The target is maintenance of telomere capping protein 2 (MTC2) from Saccharomyces cerevisiae.

Target sequence: MGDHNLPDFQTCLKFSVTAKKSFLCMYRDSVSKEKLASSMPSTCDIQLKRAINDAYPGGGIKVTVLNSTTASLDSLATTHVKEFEIVIIPDINSLLQPDQAKLVKIMRDCTVAIEKAQSTRIFIGVVHWNNPVQPSGAAKDGDEAGKPAPKTRIFLPTSLRMGAWLKHKFWFACAPPYLDFESSTESSINTRANNSIGMAEEEKQEPESKRSIILNEEANLNDVFVGSTVRRYILDIMVHLRTHRLTYNAKAGGVYTNSLDDVVLLSRLIGLHSGKMFVSPSHVKEASRWYFPMHLELVQRSSMDSSLLYGSDPNLVDEMLEKLAKIKCEEVNEFENPLFLESLVVKNVLSKVVPPV

Starting nanobody, numbered sequentially along the chain: EVQLVESGGRLVRTGGSLRLSCAASGFTFSNYFMGWFRQAPGKEREVVAAESNNGYSAMYADFVKGRFTISRDNAKNTVYLQMNSLKPEDTAVYYCAAERELGYREDHTYTRWGQGTQVTVSS

Here is the predicted structure of the unmutated complex.
Amino acid sequence: MGDHNLPDFQTCLKFSVTAKKSFLCMYRDSVSKEKLASSMPSTCDIQLKRAINDAYPGGGIKVTVLNSTTASLDSLATTHVKEFEIVIIPDINSLLQPDQAKLVKIMRDCTVAIEKAQSTRIFIGVVHWNNPVQPSGAAKDGDEAGKPAPKTRIFLPTSLRMGAWLKHKFWFACAPPYLDFESSTESSINTRANNSIGMAEEEKQEPESKRSIILNEEANLNDVFVGSTVRRYILDIMVHLRTHRLTYNAKAGGVYTNSLDDVVLLSRLIGLHSGKMFVSPSHVKEASRWYFPMHLELVQRSSMDSSLLYGSDPNLVDEMLEKLAKIKCEEVNEFENPLFLESLVVKNVLSKVVPPV
Amino acid sequence: EVQLVESGGRLVRTGGSLRLSCAASGFTFSNYFMGWFRQAPGKEREVVAAESNNGYSAMYADFVKGRFTISRDNAKNTVYLQMNSLKPEDTAVYYCAAERELGYREDHTYTRWGQGTQVTVSS
Repeated sequence: MGDHNLPDFQTCLKFSVTAKKSFLCMYRDSVSKEKLASSMPSTCDIQLKRAINDAYPGGGIKVTVLNSTTASLDSLATTHVKEFEIVIIPDINSLLQPDQAKLVKIMRDCTVAIEKAQSTRIFIGVVHWNNPVQPSGAAKDGDEAGKPAPKTRIFLPTSLRMGAWLKHKFWFACAPPYLDFESSTESSINTRANNSIGMAEEEKQEPESKRSIILNEEANLNDVFVGSTVRRYILDIMVHLRTHRLTYNAKAGGVYTNSLDDVVLLSRLIGLHSGKMFVSPSHVKEASRWYFPMHLELVQRSSMDSSLLYGSDPNLVDEMLEKLAKIKCEEVNEFENPLFLESLVVKNVLSKVVPPV
Repeated sequence: EVQLVESGGRLVRTGGSLRLSCAASGFTFSNYFMGWFRQAPGKEREVVAAESNNGYSAMYADFVKGRFTISRDNAKNTVYLQMNSLKPEDTAVYYCAAERELGYREDHTYTRWGQGTQVTVSS
């Protein structure tokens, strides 16, 4: 995986089901994709449901799509199922602020229910994003500044329209699932044509019940060792992220106390996925690349830059932010990743923090 | 060139119904959260209803109590407020507002405003 790419959906789904954590799925919108989306509306729902069913065949996971708004959230708050439930929020970044706040409360209650072993419900939030950097000649973004917006001079692209408290309820963001619809048809044909003895036996050894698979992975996860020097390494990364030049100091850069527990848990999953019963520094680095970009809070204008307290020139800070905004706008498109600049900050920190020997 | 133009305000009797319209031009309507606000004489402007850019999410002030419905038609660049079971306390100037980033309850977070349309509910 390149340092600038979002992690794949299939691995993120497996980790999140095993850890009972909610995650985001990033879908890019564009002018060209808007035309394609009109010919294939709500494709994210179909793609996500199919990817979940392919990963966990035979039931045991209930998939619910939150198609409407306030009434659906109220119903969700009062309705519980006995199965492991995955709730898909098809357009989480189009929720109005009051609905985002309601969802935060629902997710907090679900976390408590998981901790008490009463029920298991996790969320997949679908974030629809686009490149806001088509200012010249973009008829669809023909905004006029009737007066200077009091909230802008903006040097970095605007947020993904999610409040910080809501983003905090999700532990990482991933790319959309790859679904080879044509290959799925070919696999079905190959299955019918494959009457030979050979490899068919391995295909017929499907996992037992889905619950049994989940329990086995959870049990192994708890046995993955994390040494004290590895925990200190994670804390060192967190301190460097909090104090990084580009992170917003007043919000601890978006790196909160509970980040340690989440990065430890994710490092265990990565270690286990690679066949290890211990966490190495390389597992921590990979967990950091998955976790932190979604949580970082970057400085968007010179008034947010704490270095001004140490005599920095505001004009130089503004110039730096303008260069970073240009990089984010250009590179985000190239790598299909709205968190590209945040990923560069994490990469920079990982290059500076000395891992344990 | 950016315009929000409300229409449909008039005098109605208590218990009556009214539909307000807001026509938008000069911006990409489907990218904007839309809201209806009202201001009675001597009072501060308050939210009535708001709706996300694709209609996925909607909110209503507590005083609405199911009487009003916000809706939008992106093909016509128009947002509506259907008002039923009108009461004298609903008398106000009703404003249409637009915001690109995130729809809030507070009027100062909306960057585009119409001129307003008068609704009067008689006893």

All structures and outcomes below are computed predictions, plausible but not checked by measurement.

The first candidate makes three replacements in the nanobody's binding loops: Phe33Ser in CDR1, and Ala50Ser and Ser52Phe in CDR2. Predicted binding is reduced, so the start remains the running best. Neither version has a dependable placement on MTC2, which leaves no contacts to explain the difference.

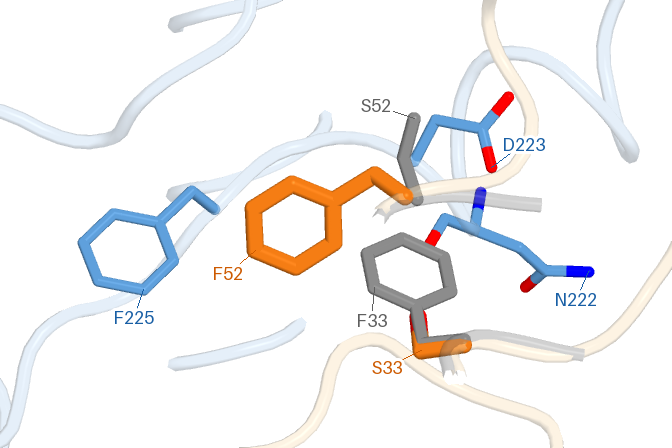
Phe33Ser and Ser52Phe, with the old binder laid onto the new pose, old side chains in gray, new ones in orange, and target Asn222, Asp223 and Phe225 in blue. Only one of the repeated predictions is pictured each time, with dashes for its possible hydrogen bonds; some don't hold up in repeat predictions, and the text doesn't count them.

Next come Ser57Tyr in CDR2 and Arg100Tyr and Arg105Tyr in CDR3. This is probably a poorer predicted binder, and the start is kept. Aromatic rings replace a small side chain and two positive ones, but their contacts are too uncertain to interpret.

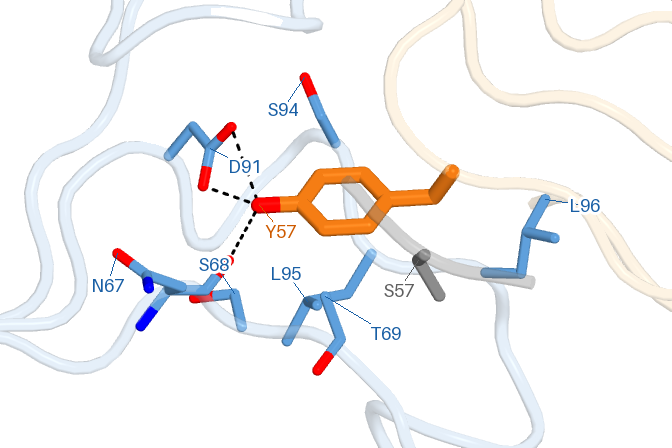
Ser57Tyr with target Asn67, Thr69, Asp91 and Leu96.

The third candidate combines Glu51Ile, Glu101Phe, Arg105Thr and Arg112His. Predicted binding is greatly improved, and all four enter the running best. The nanobody now has a defined position: its Phe101 rests against target Ser307 and its Thr105 against target Pro98. Ile51 only grazes target Leu96, and His112 makes no lasting contact. Shedding charged side chains may suit this partly nonpolar surface, though no single replacement can be credited.

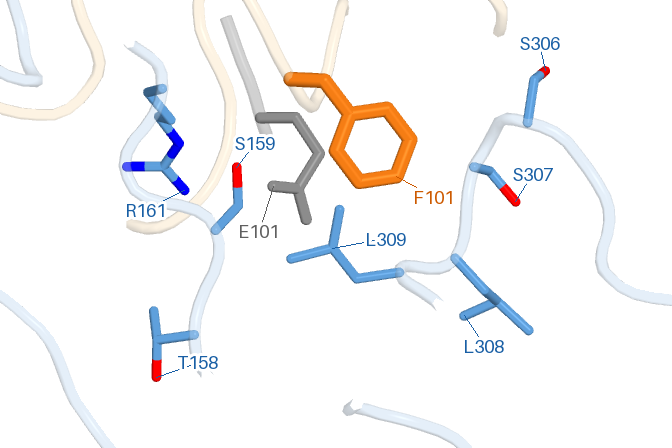
Glu101Phe with target Arg161, Ser306, Ser307 and Leu308.

Ile51Glu, Phe101Glu and Thr105Arg restore three starting residues, alongside Gly103Ser. The candidate is predicted to bind far more weakly and is set aside. In the running best, Gly103 forms a backbone-to-backbone hydrogen bond with target Gln97, while Phe101 and Thr105 supply packing. None of this is reliably modelled afterward. The returning charges could be responsible, as could the loss of glycine's flexibility.

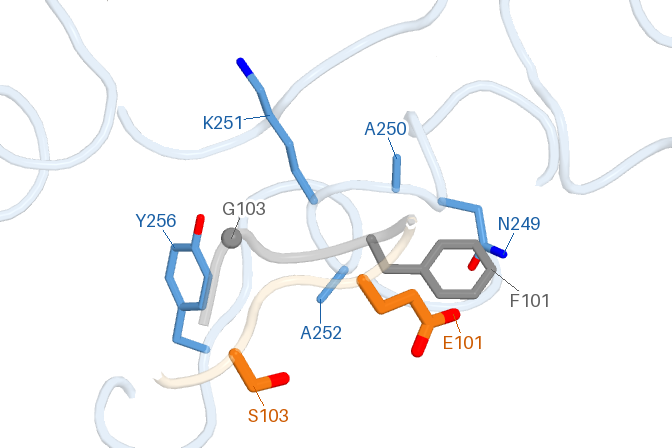
Phe101Glu and Gly103Ser, old binder overlaid on the new pose, with target Asn249, Lys251 and Tyr256.

Pairing Phe33Trp with Phe101Glu gives a much poorer predicted binder, so neither is kept. Binder Phe33 had lain against target Ser94, Leu96 and Arg161, and Phe101 against target Ser307; now the nanobody has no clear position. Tryptophan may be too bulky for that space, or glutamate may be costly to draw out of water.

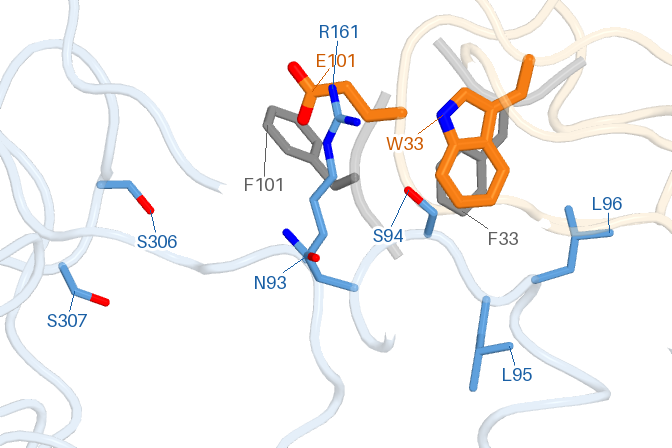
Phe33Trp and Phe101Glu with target Ser94, Leu96, Arg161 and Ser307.

With Asn53Gln and Gly103His, predicted binding is sharply reduced, and the running best stands. Binder Asn53 had hydrogen-bonded to target Ser94, and Gly103 to the backbone of target Gln97. The new contacts are uncertain, but glutamine's extra carbon could misplace its amide, and a histidine ring could keep the two backbones apart.

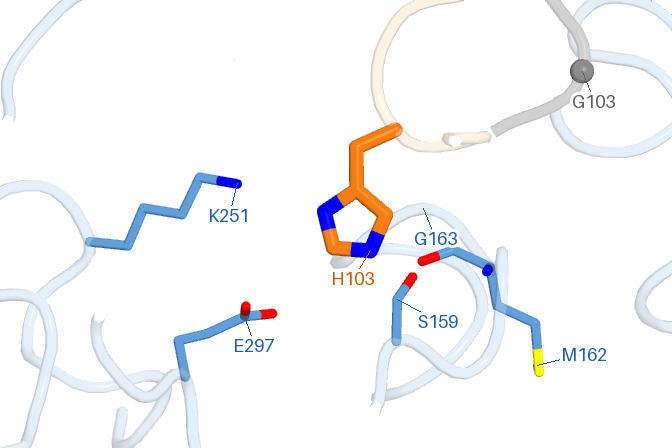
Gly103His, old binder overlaid on the new pose, with target Ser159, Met162 and Glu297.

The seventh candidate carries Met59Phe and Thr111Gln. It is predicted to bind more tightly and becomes the running best. In CDR2, Met59 touched target Leu96 and Pro98, whereas Phe59 rests on Pro98 alone. Aromatic rings often stack well on proline, which offers a plausible explanation. Position 111 has no stable target contact before or after, though an indirect contribution remains possible.

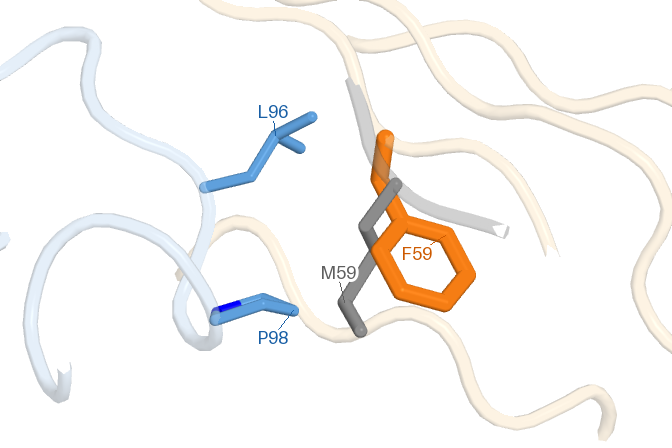
Met59Phe with target Leu96 and Pro98.

Ser52Asn comes next, together with the reversal Gln111Thr. Predicted binding falls steeply, and both are discarded. Binder Ser52 had fitted against target Ser94, and the candidate no longer docks convincingly. Since an earlier running best docked with Thr111, suspicion falls on the larger asparagine crowding the target loop.

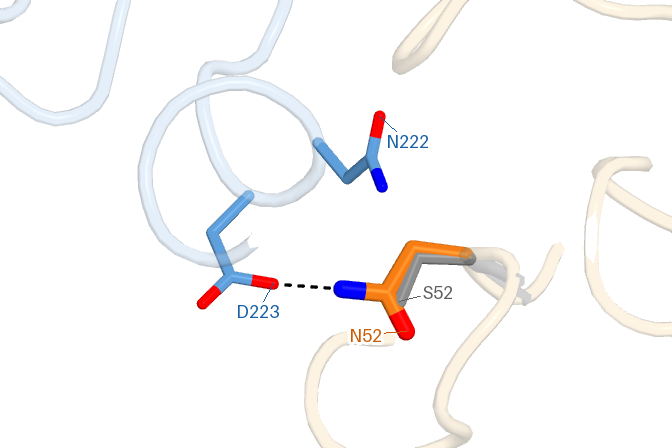
Ser52Asn, old binder overlaid on the new pose, with target Asn222 and Asp223.

Asn54Ser, on its own in CDR2, makes a better predicted binder and is carried forward. Asn54 hydrogen-bonded to target Asp91. Serine keeps that partner and also bonds to target Ser94 through both side chain and backbone. The nanobody shifts, and its Ser52 gains hydrogen bonds to the side chain and backbone of the same Ser94. The shorter residue seems to let the two loops fit more closely.

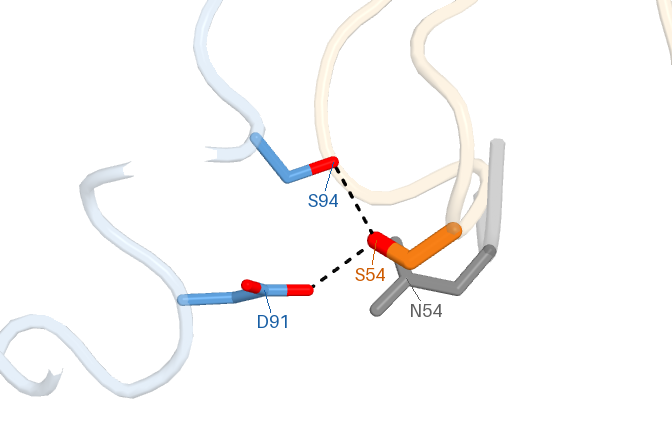
Asn54Ser with target Asp91 and Ser94.

The tenth candidate, Asn53Ser with Tyr56Leu, is predicted to bind much more weakly and is dropped. In the running best, Tyr56 hydrogen-bonds to the backbone of target Leu66 and nestles among target residues including Thr69, Ile89, Pro90 and Leu95, while Asn53 bonds to target Ser94. No trustworthy arrangement remains. Leucine lacks tyrosine's flat ring and hydroxyl, a likely cost, although serine at 53 may also fall short of its partner.

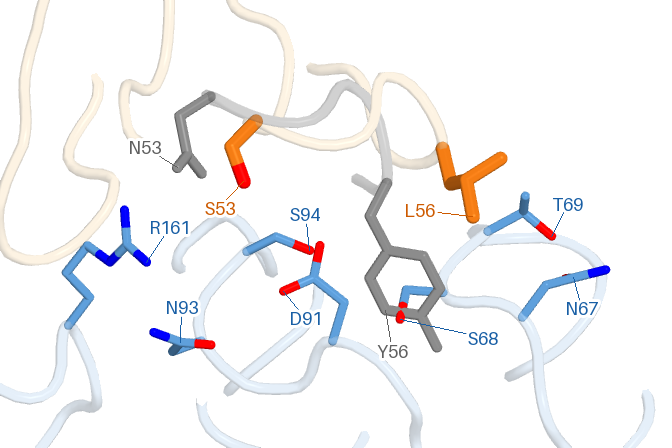
Tyr56Leu and Asn53Ser with target Thr69, Asp91, Ser94 and Arg161.

Combining Asn53Glu and Thr105Phe greatly reduces predicted binding, leaving the running best as it is. The old residues supplied a hydrogen bond to target Ser94 and packing against target Pro98, respectively, and the new ones cannot be placed with any certainty. Both are larger, so either might disturb a close fit.

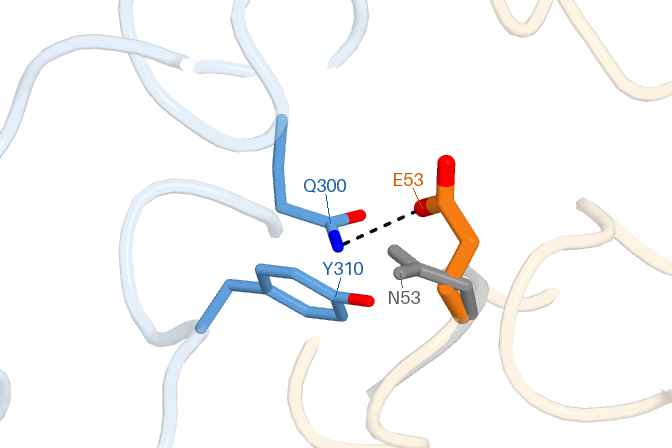
Asn53Glu, old binder overlaid on the new pose, with target Gln300 and Tyr310.

Asn53Asp and Ala58Gln follow, both in CDR2. Predicted binding is slightly improved, and the pair joins the running best. Asp53 keeps the hydrogen bond to target Ser94 and adds a salt bridge to target Arg161. Gln58, like the alanine before it, only brushes the target, while binder Phe33 loses contact with Ser94. Aspartate offers a negative charge at asparagine's length, which may suit this spot better than the longer glutamate, but neither is tested alone.

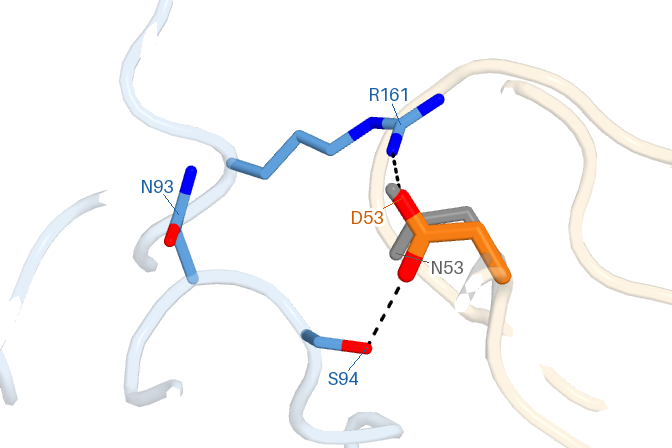
Asn53Asp with target Asn93, Ser94 and Arg161.

The next candidate brings together Ala50Glu, Ser54Thr, Ser57Met and Phe101Tyr. It is a far poorer predicted binder and is not kept. Binder Ala50 had touched target Leu96, Ser54 had bonded to target Asp91 and Ser94, and the Phe101 backbone to target Arg161. Ser57 had lain against target Leu95 and Leu96, hydrogen-bonding to the latter's backbone and to target Asp99. Every replacement adds bulk, and one puts a charge beside a leucine, so several causes could explain why the nanobody fails to settle.

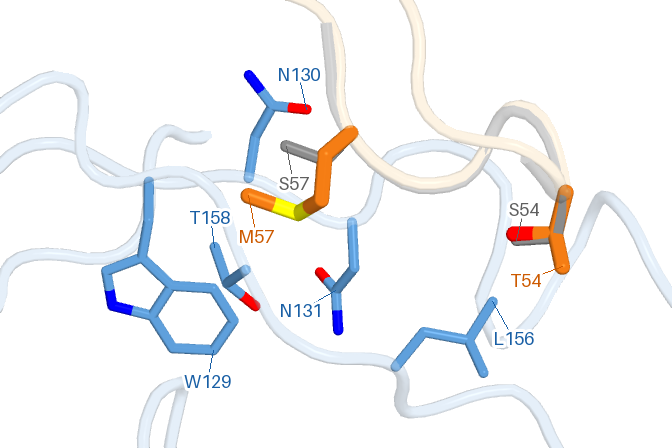
Ser57Met and Ser54Thr, old binder overlaid on the new pose, with target Trp129, Asn131 and Leu156.

With Tyr56Glu, Ser57Phe and Phe101Trp, the nanobody is predicted to bind far more weakly, and the running best holds. Its position is again unresolved. Glutamate removes the ring that lay against target Ile89 and Pro90 and could repel target Asp91. Phenylalanine cannot make Ser57's side-chain hydrogen bonds, and tryptophan might disturb the backbone bond from position 101 to target Arg161.

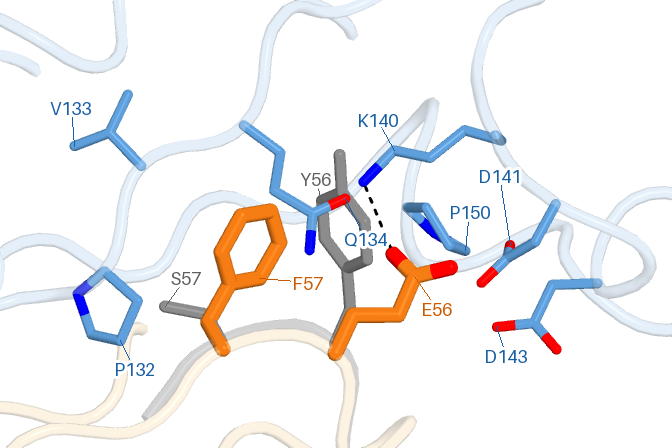
Tyr56Glu and Ser57Phe, old binder overlaid on the new pose, with target Pro132, Lys140 and Asp141.

Another candidate pairs Asn31Tyr in CDR1 with Ser57Trp. Predicted binding is greatly reduced, and neither is adopted. Asn31's backbone had bonded to target Arg161, but Tyr31 finds no consistent partner. Trp57 gives up serine's bonds to target Leu96 and Asp99, instead bonding to the backbone of target Pro90 and Asp91 and pressing against their neighbors. The nanobody shifts: its Gln58 gains a bond to target Ser68, but Ala50 leaves target Leu96 and Ser52 loses its bonds to target Ser94. The new contacts apparently do not repay those lost.

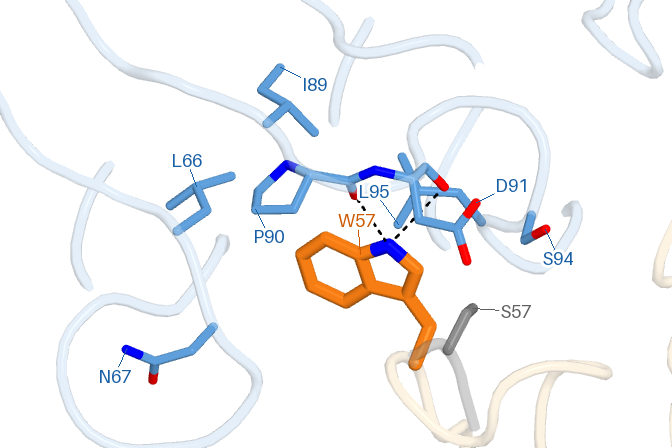
Ser57Trp with target Leu66, Pro90, Asp91 and Leu95.

The best of the series is the twelfth candidate, which differs from the start by Glu51Ile, Asn53Asp, Asn54Ser, Ala58Gln, Met59Phe, Glu101Phe, Arg105Thr, Thr111Gln and Arg112His. It is a far better predicted binder than the start, with a confidently modelled interface.

Its sequence: EVQLVESGGRLVRTGGSLRLSCAASGFTFSNYFMGWFRQAPGKEREVVAAISDSGYSQFYADFVKGRFTISRDNAKNTVYLQMNSLKPEDTAVYYCAAERFLGYTEDHTYQHWGQGTQVTVSS

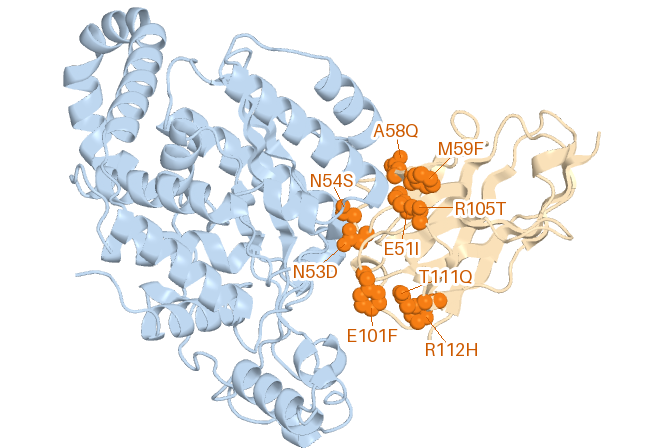
The whole final complex, with the target in pale blue, the binder in pale orange and side chains that differ from the start as orange spheres.

The predictions favor a binder whose CDR2 fits closely along MTC2 from Ile89 to Asp99. That means small hydrogen-bonding serines at binder positions 52, 54 and 57, facing target Asp91, Ser94 and Asp99, and a tyrosine at 56 with both ring and hydroxyl engaged. Position 53 suits a short polar residue, with perhaps a slight edge for aspartate beside target Arg161.

Around this core, the favored packing is uncharged: binder Phe33 and Ala50 on target Leu96, and binder Phe59 and Thr105 on target Pro98. CDR3 residues 100 to 103 hold target Arg161 and Gln97 through backbone hydrogen bonds, and the better candidates keep phenylalanine at 101 and glycine at 103.

The predictions argue against extra bulk at binder positions 50, 52, 54, 57 and 103, against losing the ring at 56, and against glutamate at 101 or large residues at 105. Most of these cautions come from combined replacements, and only the preference for serine over asparagine at 54 is tested on its own.